# Substitutions in a minibinder against a Sphingobacterium fibronectin type-III protein

An isoleucine on a β-strand was the landmark of this site, offering both a hydrophobic side chain and backbone available for hydrogen bonding. It belonged to a fibronectin type-III domain-containing protein from Sphingobacterium, the target of a 94-residue helical minibinder. Every structure and binding outcome below came from computation, not experiment.

Target sequence: MNIKQQALGGFKRASDEAVLAKGKTVLLAMTNNPNFENPNPALAALVEVVDTYEQKLSVARWRRRSTEDTTIKNEARNAVEKMLKRLAFYVTHAADGSLSVLLSSGFDVSGLPQKKDAPTGVTGVNLRDGGQSGQMRLDFDKNKLAKIYEYQICEVDSRGLPGEWNEGYITTSSRHNVIAPLTFLQCYGVRVRAINGYGRSEWSEIVIHVVR

Starting binder: DEDEEENRRFLEAVRRHPKPAEEFVRAMDALAGDGDDSDEAYQRRFERVLAAAEGEQAAFLRIILGFAIAMGLSIRDVYLLVKNEGRQLELAEQ

Each mutant was made from, and compared with, the parent sequence, meaning the best binder up to that point.

## N7T

N7T was predicted to impair binding. In binder helix 1, N7 had hydrogen-bonded to the backbone of target K147 and rested against target T172. Threonine kept only the packing, probably because it was too short to make the bond, and the binder shifted.

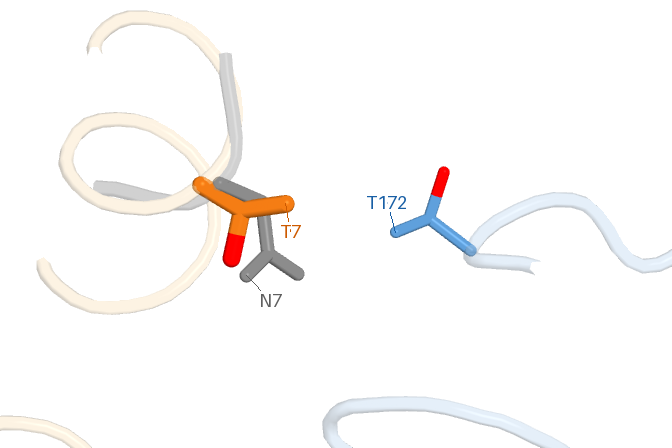
N7T near target T172, with the old side chain gray, the new one orange and the target blue. Only one of the repeated predictions is pictured each time, with dashes for its possible hydrogen bonds; some don't hold up in repeat predictions, and the text doesn't count them.

## L80K

L80K came out ahead in the prediction and was carried forward. The helix 5 leucine had lain against target E167 and I170. Lysine still touched I170, while adding a salt bridge to target E150 and a hydrogen bond to the E167 backbone. Its hydrocarbon stem and charged tip apparently suited this mixed surface well enough to offset losses elsewhere, including salt bridges from binder D39 and R76.

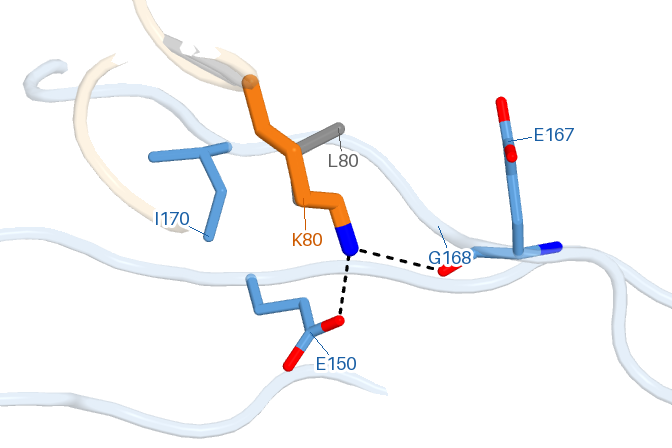
L80K with target E150, E167, G168 and I170.

## L50A + L81P

By the model, L50A + L81P was far less likely to bind. Binder L50 had only grazed target L28, whereas L81 had covered target I170, T171 and T172. No reliable complex emerged. Proline plausibly disrupted helix 5, though its effect was not isolated.

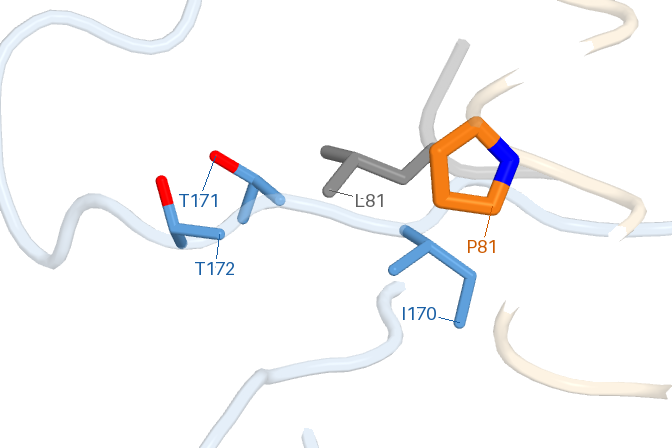
L81P with target I170, T171 and T172.

## R62N + N84W

R62N + N84W was expected to hurt badly. In helix 4, position 62 lost its hydrogen bond to the target T31 backbone and its contact with target N32. In helix 5, tryptophan kept a hydrogen bond to target Y151 but replaced the bond to the target I170 backbone with packing. The binder moved, and its Q88 left target V178. Either substitution could have been responsible.

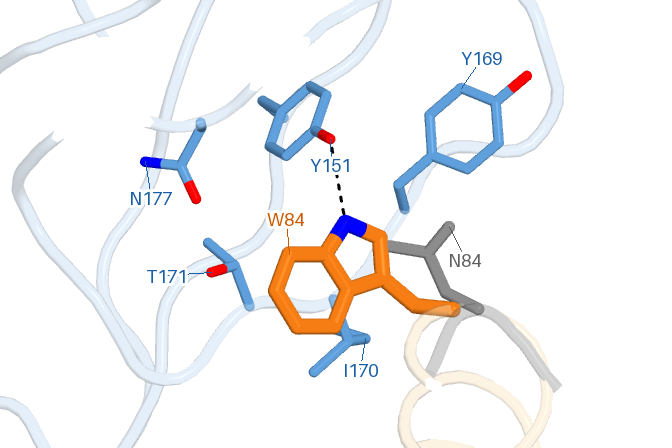
N84W among target Y151, Y169, I170, T171 and N177.

## L50F + L65H

L50F + L65H was predicted to be beneficial and became the parent sequence. L65 in helix 4 had packed against target L28 and A29, yet neither new side chain made a steady target contact. The contacts did not explain the gain.

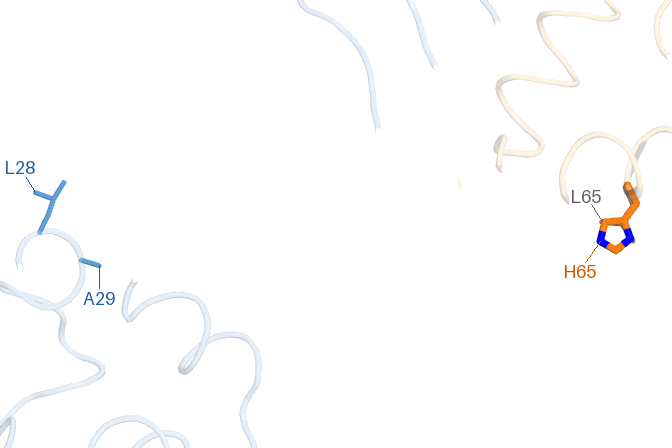
L65H with target L28 and A29.

## L81V + R87P

L81V + R87P fell far behind in the prediction. Binder R87 had touched target Y169 and hydrogen-bonded to the target A180 backbone, but the mutant could not be placed with confidence. A proline within helix 5, poorer coverage of target I170 to T172 by valine, or both may have been the cause.

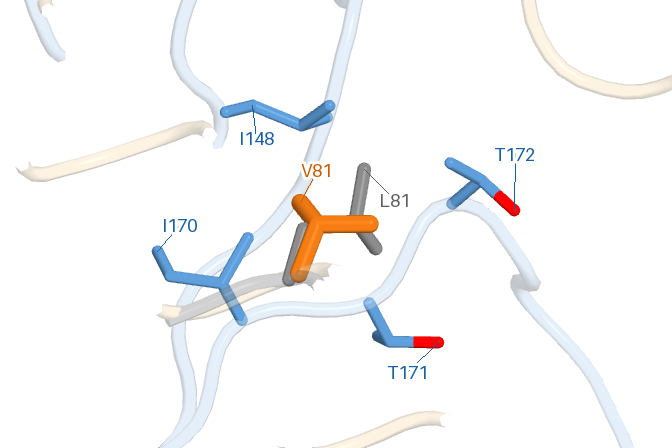
L81V laid onto the parent's pose, beside target I148, I170, T171 and T172.

## N84Y + R87L

N84Y + R87L was predicted to be strongly deleterious. Tyrosine retained contact with target Y169 but made neither of asparagine's hydrogen bonds, and leucine found no steady partner. Losing these polar anchors together probably explained why the binder shifted.

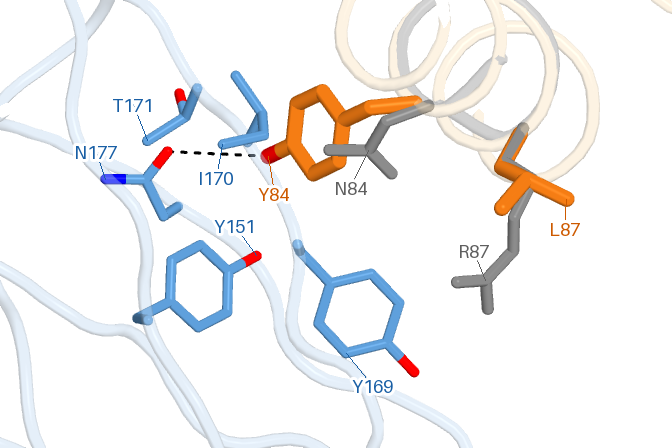
N84Y + R87L with target Y151, Y169, I170, T171 and N177.

## L11K + M71K

L11K + M71K was predicted to be neutral and was not kept. Binder position 11 traded packing on target T172 for a hydrogen bond to target S173, while position 71 still lay against target K147. The pose shifted and binder N7 lost its hydrogen bond, so gains and losses may have cancelled.

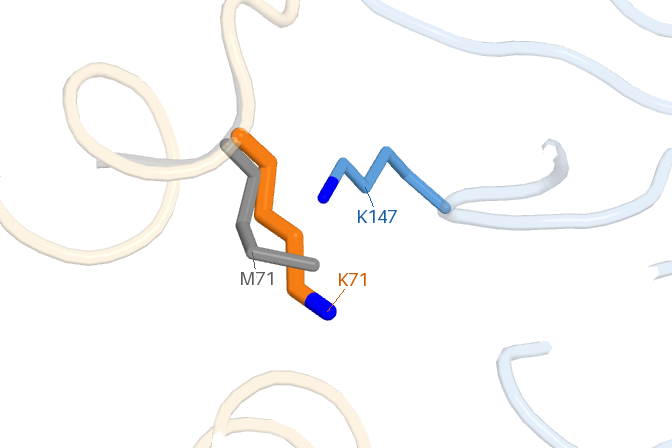
M71K beside target K147.

## N7M + Q88W

The model made N7M + Q88W much less likely to bind. Methionine could not replace N7's bond to the target K147 backbone, and tryptophan lost both Q88's packing on target V178 and its bond to that residue's backbone. Binder L11, R87 and L91 also lost contacts as the pose moved, suggesting that helices 1 and 5 had both loosened.

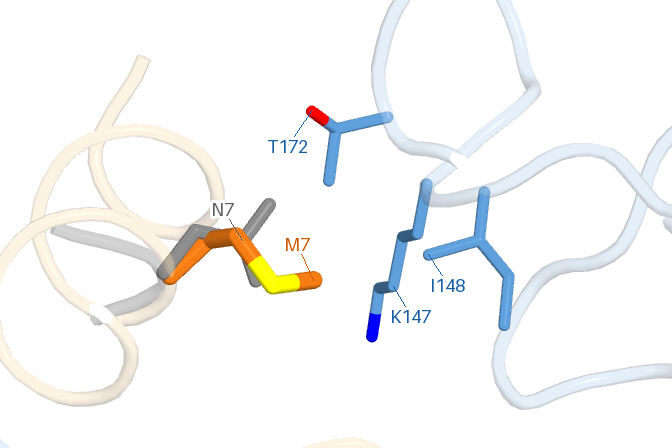
N7M with target K147, I148 and T172.

## K80S + L91V

K80S + L91V was predicted to impair binding severely. Serine touched target I170 but no longer reached E150 or E167, and valine held target V178 but not A180. Both shortened side chains may have contributed, and a new bond from binder R87 to the V178 backbone in the shifted pose did not compensate.

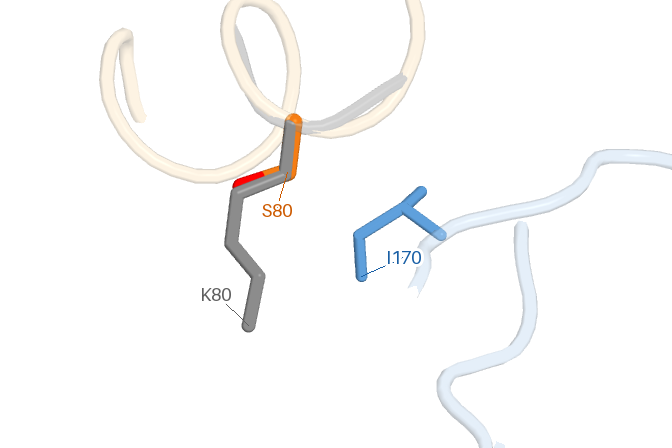
K80S beside target I170.

## R87F

R87F came out behind in the prediction. Phenylalanine lay against target A180 but had no side-chain donor to replace arginine's bond to that backbone, a likely reason for the drop. The binder shifted, and its N84 and L91 each lost some packing.

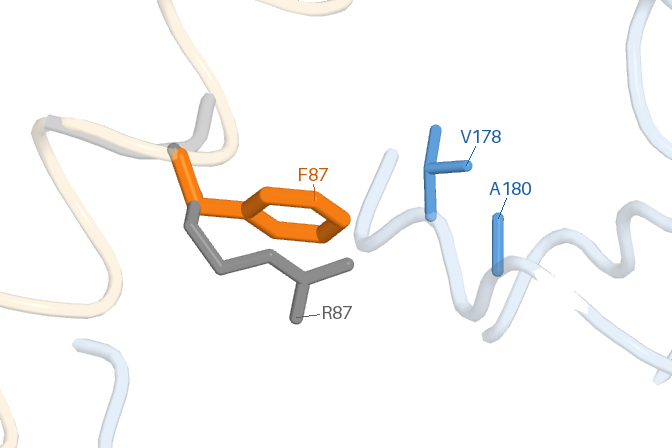
R87F with target V178 and A180.

## G66Q + F67Y

G66Q + F67Y was expected to help, and both substitutions were carried forward. Neither helix 4 position had steadily touched the target before. Glutamine now reached target S104, tyrosine brushed target I148 and T172, and a shift brought binder F50 onto target L28. The broader interface may have explained the gain, though neither substitution was tested alone.

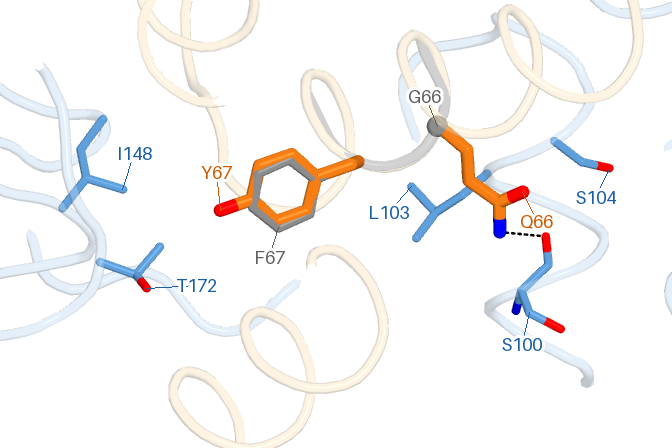
G66Q + F67Y with target S100, L103, S104, I148 and T172.

## L73I + K80G

L73I + K80G was less likely to bind, by the model. The loop isoleucine kept contact with target I148 and added K147, but glycine gave up lysine's bonds to target E150 and E167 and scarcely reached I170. Elsewhere, helix 4 gained contacts while helix 1 mostly lost them. The result again fitted a preference for lysine at 80.

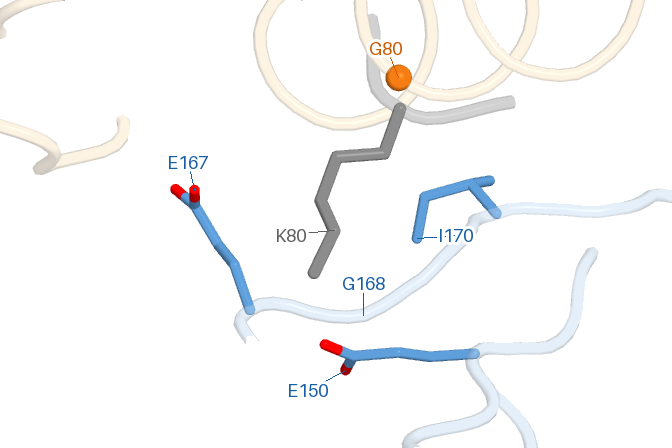
K80G with target E150, E167, G168 and I170.

## R87H

R87H came out level in the prediction, so arginine stayed. Histidine lost the packing on target Y169 but preserved the hydrogen bond to the target A180 backbone. Set beside R87F, this suggested that the bond mattered more than the packing.

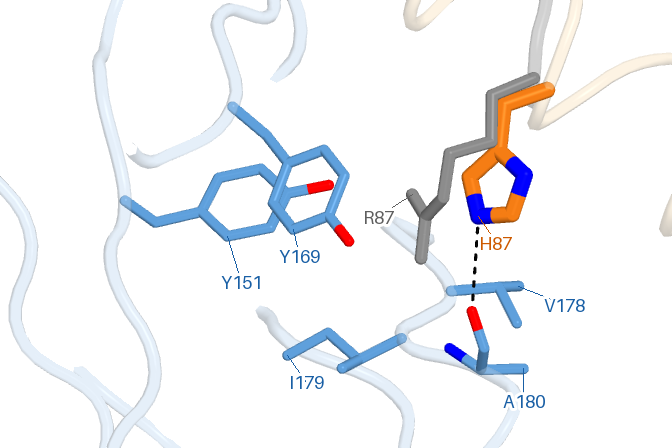
R87H with target Y151, Y169, V178, I179 and A180.

## L73K + L81M

L73K + L81M was predicted to be highly deleterious. The leucines had covered target I148 and I170 to T172, and no dependable pose was found without them. A charge beside hydrophobic I148, or a more flexible side chain at 81, could have been at fault.

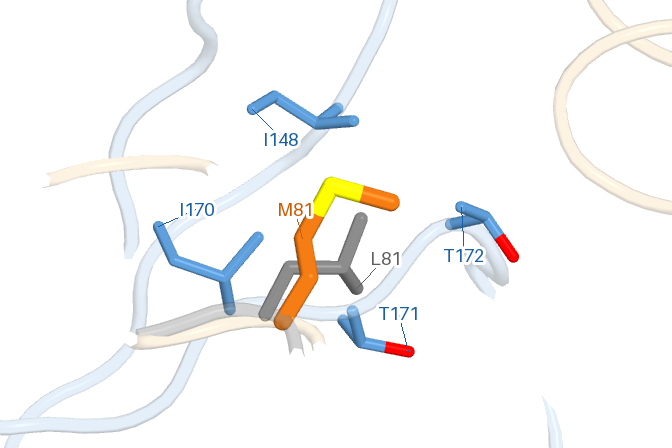
L81M with target I148, I170, T171 and T172.

## F50M

F50M was expected neither to help nor to hurt, and was not adopted. Methionine only grazed target L28, where phenylalanine had packed, while binder E47 gained contact with target K24. This part of helix 3 seemed to accept either hydrophobic residue.

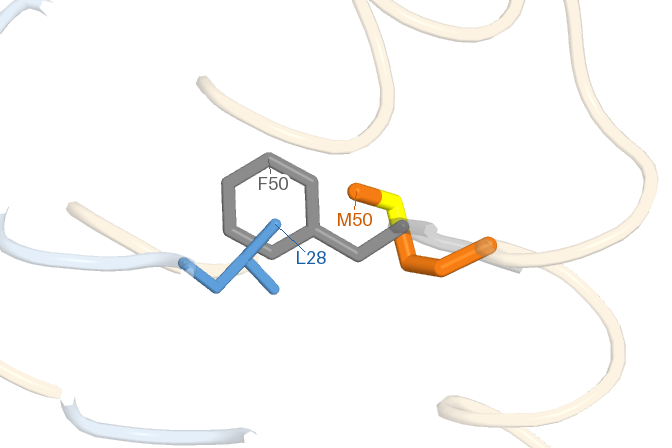
F50M beside target L28.

## N84V

N84V came out far behind in the prediction. Valine still touched target Y169 but could not hydrogen-bond to target Y151 or the I170 backbone, and binder R87, Q88 and L91 all lost packing. This single substitution suggested that asparagine's bonds helped seat the end of helix 5.

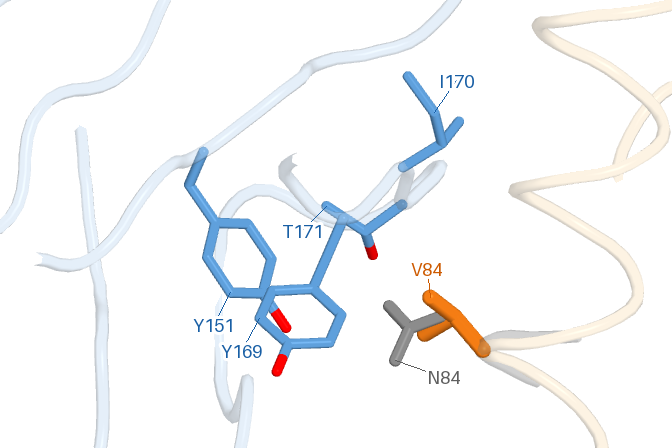
N84V with target Y151, Y169, I170 and T171.

## L50F + L65H + G66Q + F67Y + L80K

The best design carried these five substitutions. By the model, it was far more likely to bind than the starting binder, and its interface was predicted with confidence.

Final binder: DEDEEENRRFLEAVRRHPKPAEEFVRAMDALAGDGDDSDEAYQRRFERVFAAAEGEQAAFLRIIHQYAIAMGLSIRDVYKLVKNEGRQLELAEQ

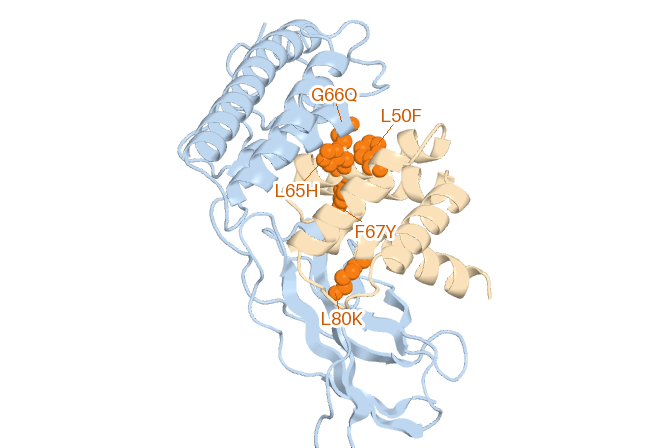
The final complex, with the target pale blue, the binder pale orange and the substituted side chains as orange spheres.

## What this target wanted from a binder

The predictions favored binder helix 5 lying along the target's strands, held by well-placed polar side chains. Single substitutions gave the clearest evidence: lysine at 80 for target E150 and E167, asparagine at 84 for target Y151 and the I170 backbone, and a donor such as arginine or histidine at 87 for the target A180 backbone. In helix 1, asparagine at 7 was favored for the target K147 backbone.

Paired substitutions gave less direct support for leucines at binder positions 73, 81 and 91, glutamine at 88, and Q66 with Y67. F50 with H65 was also favored, although methionine served about equally well at 50.

The changes to avoid, by the model, were those that removed hydrogen bonds to the target backbone without compensation, even when a larger aromatic side chain offered packing instead. Every mutant that replaced L81, shortened K80 or put proline in helix 5 also came out behind in the prediction, though each carried a second substitution.